Fitting a nanobody to the strands of a Moraxella DUF5666 protein

A surface built largely from β-strands poses a mixed chemical problem. Nonpolar side chains lie beside charged groups and exposed backbone, and a binder must cover them while making up for the hydrogen bonds that polar atoms lose when water leaves. The target here, a DUF5666 domain-containing protein from Moraxella, presented such a site, bordered by loops.

Target sequence: MSVTNAPKPTEQATIDTAQPSKVAPSEPSVFVVYSTNRRAEGNAALYTGTLNAKNGCLYIDDLLIVVTGLYVDWQNEPFWIGNNHGEKFALGDKVSVGGSQSNYDGYLANNIINIPNCKAEKVWLTIGIDKSFL

Starting nanobody: QVQLVETGGGLVQPGGSLRLSCTASGYTISNYYSNWVRQAPGKGLEWLSGIFPGSGSALYVDSVKGRFTISRDNAKNTLYLQMNSLQPDDTAVYFCARVAEGPGKPYGFDYWGQGTQVTVSS

Predicted starting complex, target first:
Amino acid sequence: MSVTNAPKPTEQATIDTAQPSKVAPSEPSVFVVYSTNRRAEGNAALYTGTLNAKNGCLYIDDLLIVVTGLYVDWQNEPFWIGNNHGEKFALGDKVSVGGSQSNYDGYLANNIINIPNCKAEKVWLTIGIDKSFL
Amino acid sequence: QVQLVETGGGLVQPGGSLRLSCTASGYTISNYYSNWVRQAPGKGLEWLSGIFPGSGSALYVDSVKGRFTISRDNAKNTLYLQMNSLQPDDTAVYFCARVAEGPGKPYGFDYWGQGTQVTVSS
């Protein structure tokens, strides 16, 4: 038995030169963009797609989610988004969102709570969310 | 073959109640996003409420929340709108409409009923 009393360097114990904290977090906090004056308004169109996160922001497929209705709840960390009927969804879930598609323009930008990284050409103005039956 | 038929409209005094029905045929109502919309005289369509397929989570426009209740009876293939505390501004033709669920793009209303008139007047 080798009984050197000096502890062996562990592969993880001395990461002083590679400091993992200099790398962007591998577990992103998901920020959900929402309207400054949330109300249950808008069109009743339906879009079905997959929830995903890019740069810490929530999308359905390539559409930036913008919550505008009062019937959508969420938590940024640990992330979930759901409805007032107790259903909760996670990244990778296939969901249906009610509302309408819109362009990301200056008018929208002035009426939402966002962060600099949440960008898209098009958004989904989201009044409701539920599970997909596709 | 797909058909939606609204019933239950009528004349009611302010503060009164009505229950609208929308009976679907040619499809299973719980497989679609079902909605109530209205059109007041001289105005465009106004979305009021929707009920998601399957689980039946419900949405309401702010102006009717607490007064109107959407529900669905799957055994009768029928959508309902219970309307309480009706006011003159609720006077309109009320329609039920469905939205198909589909991938990759927005889907809007594909079938509508004929509408039922609601008149709120003294």

All structures and outcomes described here were computed, with each model judged at its binding interface, and none was measured. Numbering is sequential along each chain and follows no antibody scheme.

In the starting model, the binder's three recognition loops, CDR1, CDR2 and CDR3, converged on target Leu46. CDR2 also covered the target strand from Ile127 to Asp130, while framework residues reached target Ala44 and Tyr71. Each variant was made from, and compared with, the best design so far, called the working design.

The first variant changed asparagine 35 to threonine and valine 99 to glutamate, and predicted affinity fell sharply. Asn35 in CDR1 had grazed target Ala44, and Val99 in CDR3 had rested on target Leu46. The variant could not be placed reliably. A charge beside leucine may have been costly, though the two mutations were not separated.

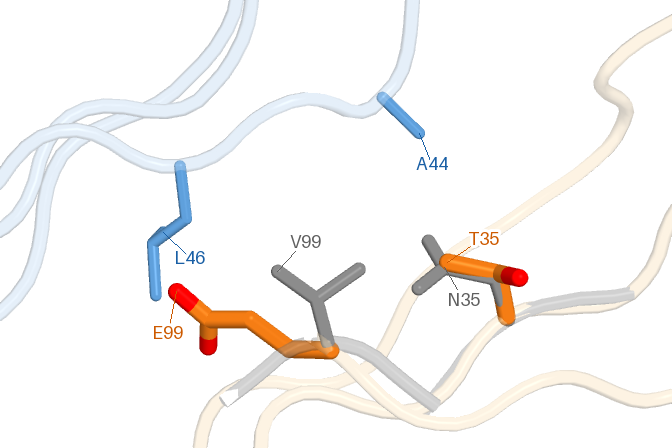
Valine 99 to glutamate and asparagine 35 to threonine, overlaid on the earlier pose, with old side chains gray, new ones orange and target Ala44 and Leu46 blue. The close-ups each come from a single predicted structure, whose polar contacts are dashed; the description keeps to bonds found in a majority of the models.

Changing leucine 59 to tryptophan and proline 103 to asparagine was predicted to be severely damaging. Leu59 in CDR2 had fitted against target Tyr71, Ile127 and Gly128, and Pro103 in CDR3 against target Leu134. No dependable complex emerged, perhaps because the indole ring needed more room than leucine.

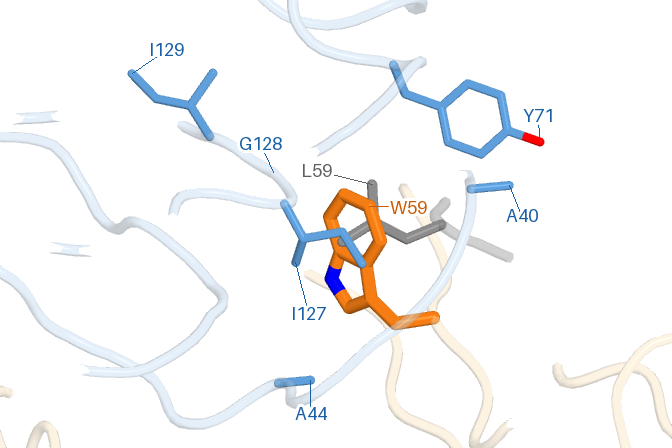
Leucine 59 to tryptophan, near target Tyr71, Ile127 and Gly128.

Proline 103 to threonine with tyrosine 107 to valine, both in CDR3, was predicted to boost binding. Residue 103 traded target Leu134 for Thr48. Val107 kept the backbone hydrogen bond to target Leu46 and added packing against it. Binder Gly104 gained a backbone bond to target Thr48, as did Ser55 to target His85, while binder Glu101 lost its bonds to target Ser96 and Ser132. Both new residues are β-branched and favor extended backbone, which may have aligned the loop with the target strand. This became the working design.

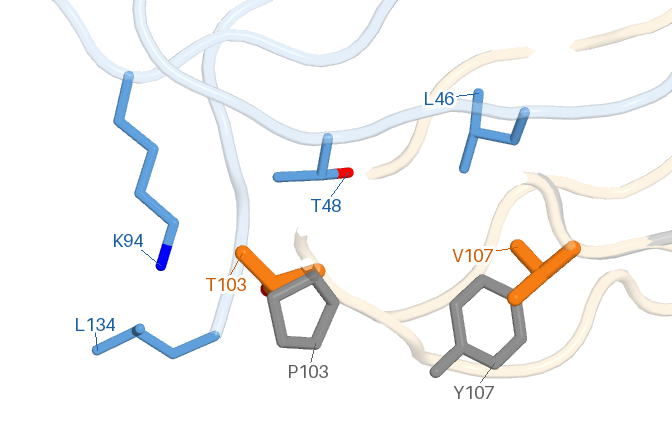
Tyrosine 107 to valine and proline 103 to threonine, with target Leu46, Thr48 and Leu134.

Glycine 102 to threonine plus valine 107 to phenylalanine was expected to hurt badly. Thr102 only brushed the target. Phe107 retained the backbone bond to target Leu46 but lost the packing, and binder Thr103 came away from target Thr48. Like the earlier tyrosine, this ring seemed to fit less well than valine, although Thr102 may have shared the blame.

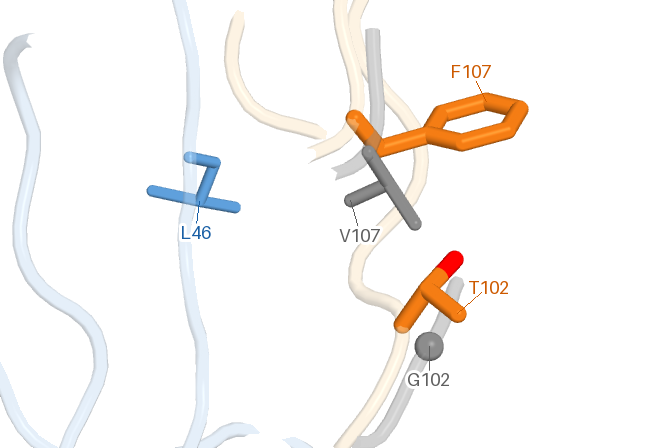
Valine 107 to phenylalanine and glycine 102 to threonine, beside target Leu46.

With serine 57 to tyrosine and threonine 103 back to proline, predicted affinity dropped steeply. Ser57 in CDR2 had touched target His85 and hydrogen-bonded to Asp130, while Thr103 had met target Thr48. The new binding geometry was uncertain. Since the starting design had accommodated Pro103, the bulky tyrosine was the likelier cause.

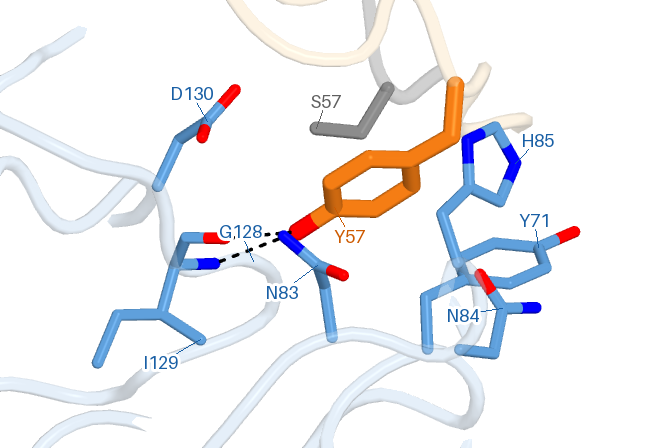
Serine 57 to tyrosine, among target Asn83, His85 and Asp130.

Phenylalanine 52 to leucine with proline 106 to alanine was predicted to diminish binding. In CDR2, Leu52 still covered target Gly128 to Asp130 but no longer reached Leu46 or Ser96. In CDR3, Ala106 kept target Trp124 and lost Tyr47 and Gln101. Both smaller side chains covered less surface, and new hydrogen bonds elsewhere in CDR2 apparently did not compensate.

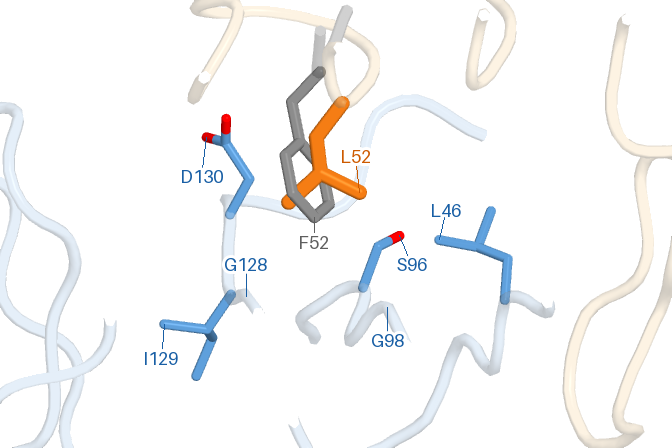
Phenylalanine 52 to leucine, with target Leu46, Ser96 and Gly128 to Asp130.

The next variant, tyrosine 33 to lysine and leucine 59 to valine, was expected to hurt greatly. Tyr33 in CDR1 had lain against target Leu46, and Leu59 had spanned target Tyr71 and Ile127. No trustworthy arrangement was found. Adding charge at one nonpolar contact and shortening the other plausibly weakened both.

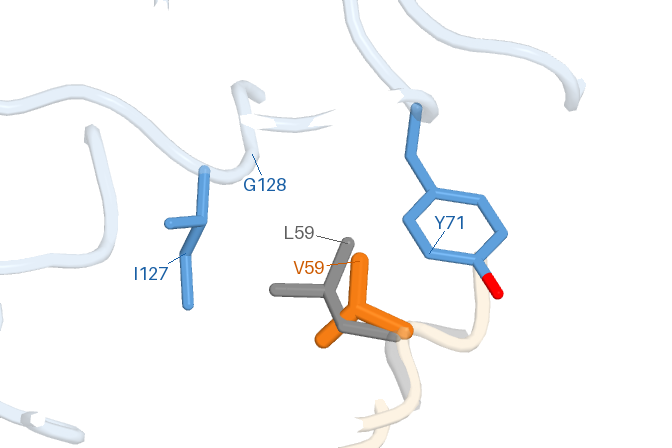
Leucine 59 to valine, overlaid on the earlier pose near target Tyr71, Ile127 and Gly128.

Glycine 104 to alanine, alone, made predicted affinity plunge. This CDR3 glycine had bonded backbone to backbone with target Thr48, and one added methyl group left the complex poorly defined. The loop probably needed either the close approach or the unusual backbone angles that glycine allows.

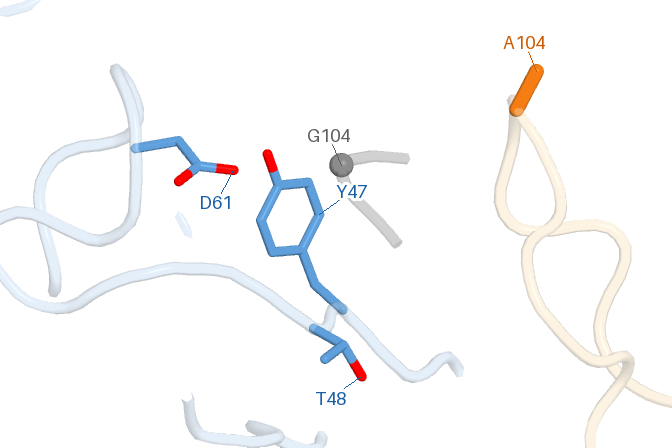
Glycine 104 to alanine, overlaid on the earlier pose beside target Tyr47, Thr48 and Asp61.

Tyrosine 33 to aspartate with phenylalanine 52 to methionine was predicted to be highly damaging. Both rings had bordered target Leu46, and the variant had no convincing placement. A carboxylate is costly to bury, and flexible methionine may have been a poor substitute for a flat ring.

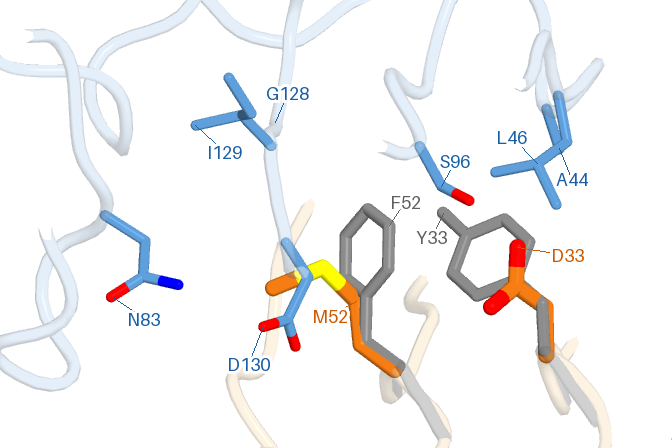
Phenylalanine 52 to methionine and tyrosine 33 to aspartate, overlaid on the earlier pose near target Leu46 and Gly128.

Predicted affinity fell heavily for asparagine 35 to isoleucine with proline 106 to methionine. Asn35 had made little contact, whereas Pro106 had nestled among target Tyr47, Gln101 and Trp124. The new contacts could not be established. Proline stacks well on aromatic rings and stiffens a loop, so both benefits may have been lost.

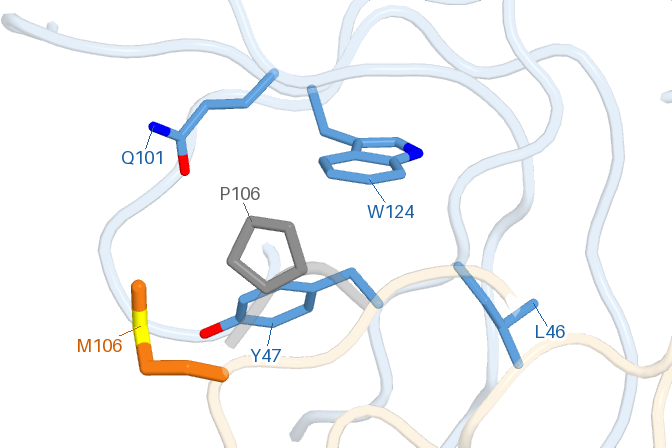
Proline 106 to methionine, overlaid on the earlier pose among target Tyr47, Gln101 and Trp124.

The single mutation valine 107 to aspartate was predicted to diminish binding drastically. Valine had both packed against and backbone-bonded to target Leu46, while aspartate yielded no reliable model. Its charge was presumably ill suited to that nonpolar neighbor.

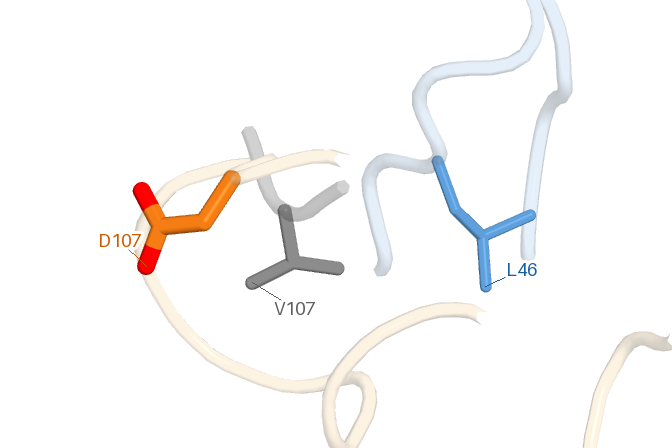
Valine 107 to aspartate, overlaid on the earlier pose beside target Leu46.

Asparagine 35 to arginine with phenylalanine 52 to tyrosine was expected to hurt severely. Asn35 had sat near target Ala44, and Phe52 over target Gly128 to Asp130. With no settled geometry, the cause remained open: either the long, charged arginine or the added hydroxyl could have crowded the interface.

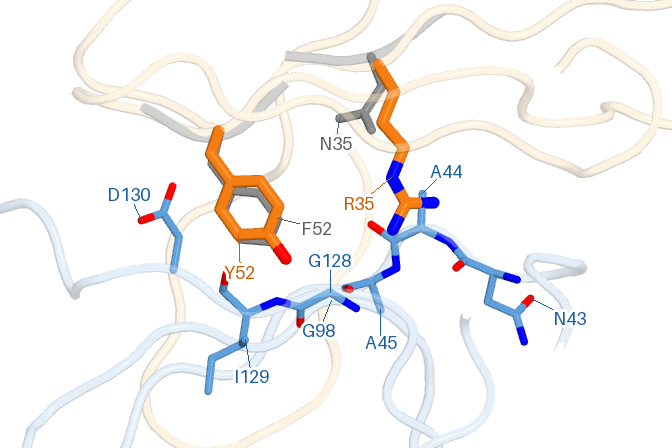
Phenylalanine 52 to tyrosine and asparagine 35 to arginine, overlaid on the earlier pose near target Ala44, Gly128 and Asp130.

Mutating glycine 102 to proline in CDR3 was predicted to be very damaging. Glycine had only skimmed target Thr48, so direct contacts did not explain why the variant lacked a credible fit. Proline's restricted backbone may have distorted the loop.

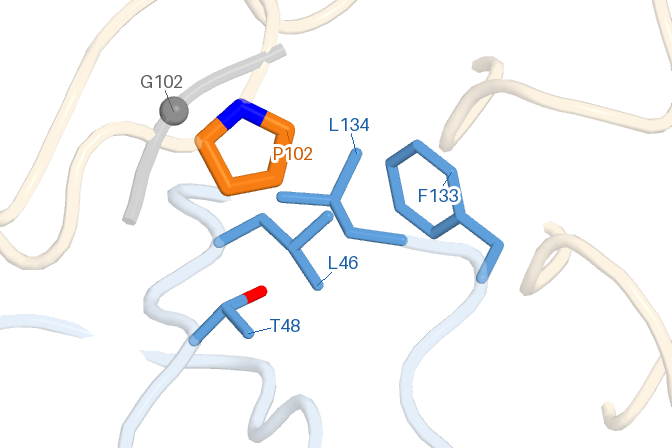
Glycine 102 to proline, with target Leu46, Thr48, Phe133 and Leu134.

For glycine 56 to leucine with serine 57 to asparagine, both in CDR2, predicted affinity rose. Residue 56, previously in faint contact, took over from binder Ser55 a backbone hydrogen bond to target His85. Asn57 preserved serine's contacts, packed against target Asn83 and Asp130, and bonded to the backbone of target Ile129. The longer amide seemed to reach more polar partners, though neither mutation was tried alone. Both entered the working design.

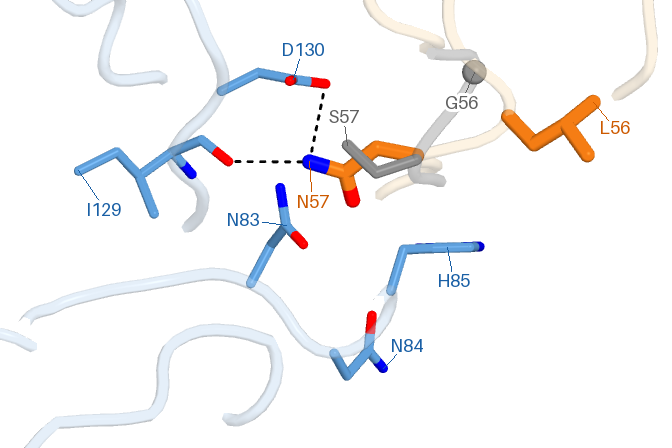
Serine 57 to asparagine and glycine 56 to leucine, with target Asn83, His85, Ile129 and Asp130.

Phenylalanine 109 to leucine in CDR3 was expected to help. The ring had touched target Ala44 in the starting model but had no consistent contact in the working design. Leucine restored that packing, perhaps because its smaller, branched shape settled more easily against alanine's methyl group. It was carried forward.

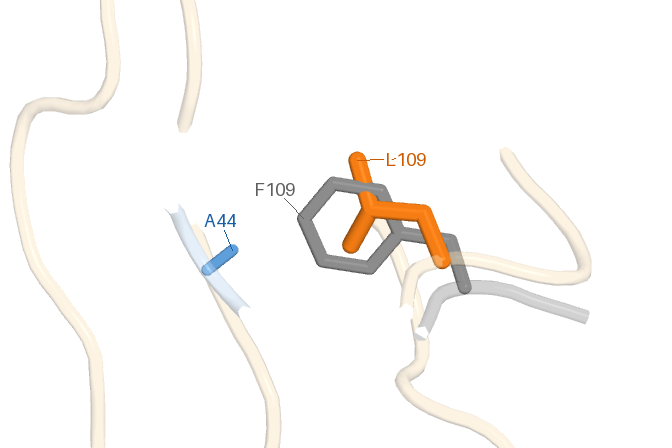
Phenylalanine 109 to leucine, beside target Ala44.

Asparagine 57 to leucine with leucine 59 to glutamine was predicted to diminish binding greatly. Leu57 kept its neighbors but lost the hydrogen bonds to target Ile129 and Asp130, while Gln59 lost target Ile127. Backbone bonds from binder Gly54, Leu56 and Tyr60 also disappeared. Sizes changed little, suggesting that the polar and nonpolar groups were now mismatched with their surroundings.

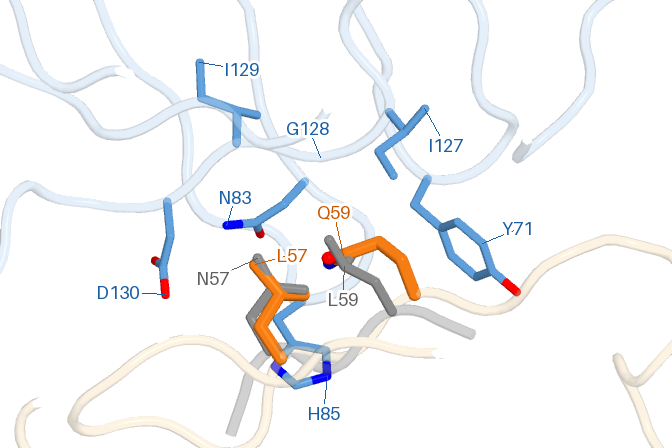
Asparagine 57 to leucine and leucine 59 to glutamine, with target Tyr71, His85, Ile127 and Asp130.

Tyrosine 33 to arginine and valine 99 to tyrosine together brought a large fall in predicted affinity. Tyr33 had leaned on target Leu46, and Val99 had lightly touched target Ala44 and Leu46. The variant's position was unresolved, possibly owing to added charge and bulk at this nonpolar patch.

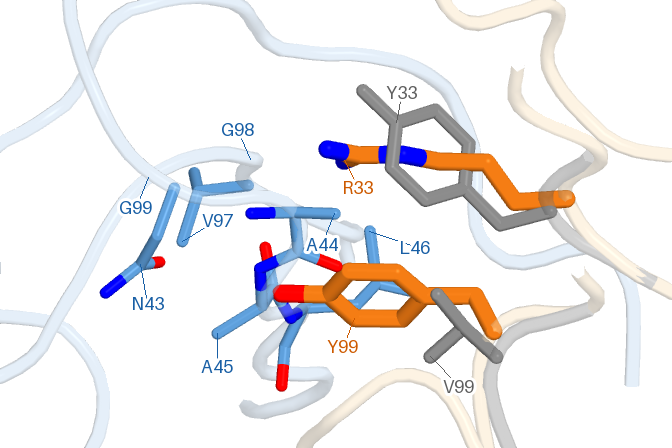
Tyrosine 33 to arginine and valine 99 to tyrosine, overlaid on the earlier pose near target Ala44 and Leu46.

Phenylalanine 52 to arginine, by itself, was predicted to be strongly damaging. The ring had bridged target Leu46, Ser96 and Gly128 to Asp130, and no secure complex was modelled with arginine. Any attraction to target Asp130 apparently failed to repay the lost packing and the cost of burying a charge.

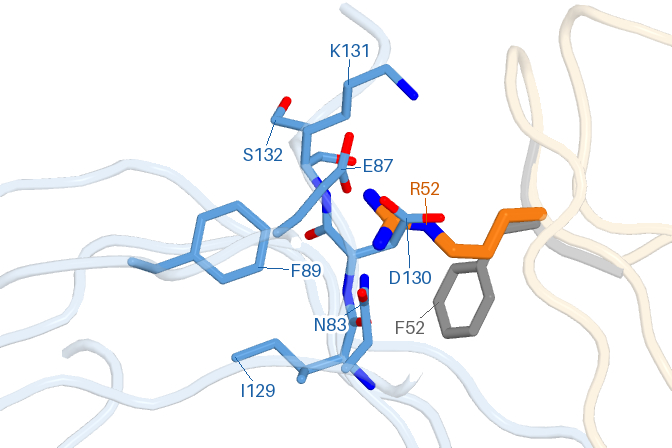
Phenylalanine 52 to arginine, overlaid on the earlier pose near target Glu87, Ile129 and Asp130.

The best design overall differed from the start by Leu56, Asn57, Thr103, Val107 and Leu109. Its interface was modelled with confidence, and its predicted binding was far better than that of the starting nanobody.

Final sequence: QVQLVETGGGLVQPGGSLRLSCTASGYTISNYYSNWVRQAPGKGLEWLSGIFPGSLNALYVDSVKGRFTISRDNAKNTLYLQMNSLQPDDTAVYFCARVAEGTGKPVGLDYWGQGTQVTVSS

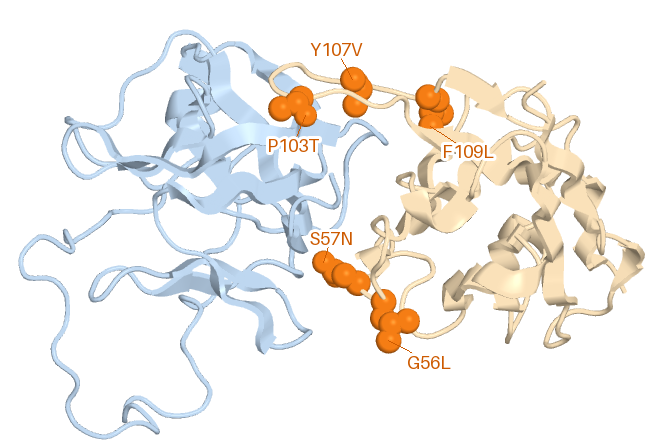
The final complex, with the target pale blue, the binder pale orange and side chains that differ from the start as orange spheres.

The predictions favored a binder that gripped two stretches of target strand. Along target Leu46 to Thr48, they favored CDR3 backbone hydrogen bonds, with glycines at 102 and 104, threonine at 103, proline at 106 and compact, nonpolar valine at 107. Along target Ile127 to Asp130, they favored phenylalanine at binder position 52, leucine at 59 and a modestly sized hydrogen-bonding residue at 57, best seen as asparagine alongside Leu56. Binder Tyr33 and Leu109 completed the cover over target Leu46 and Ala44. Preferences drawn from paired mutations remained less certain than those from single ones. The changes to avoid were charge near target Leu46, replacement of those CDR3 glycines, trimming of well-packed side chains and extra bulk where the fit was already close.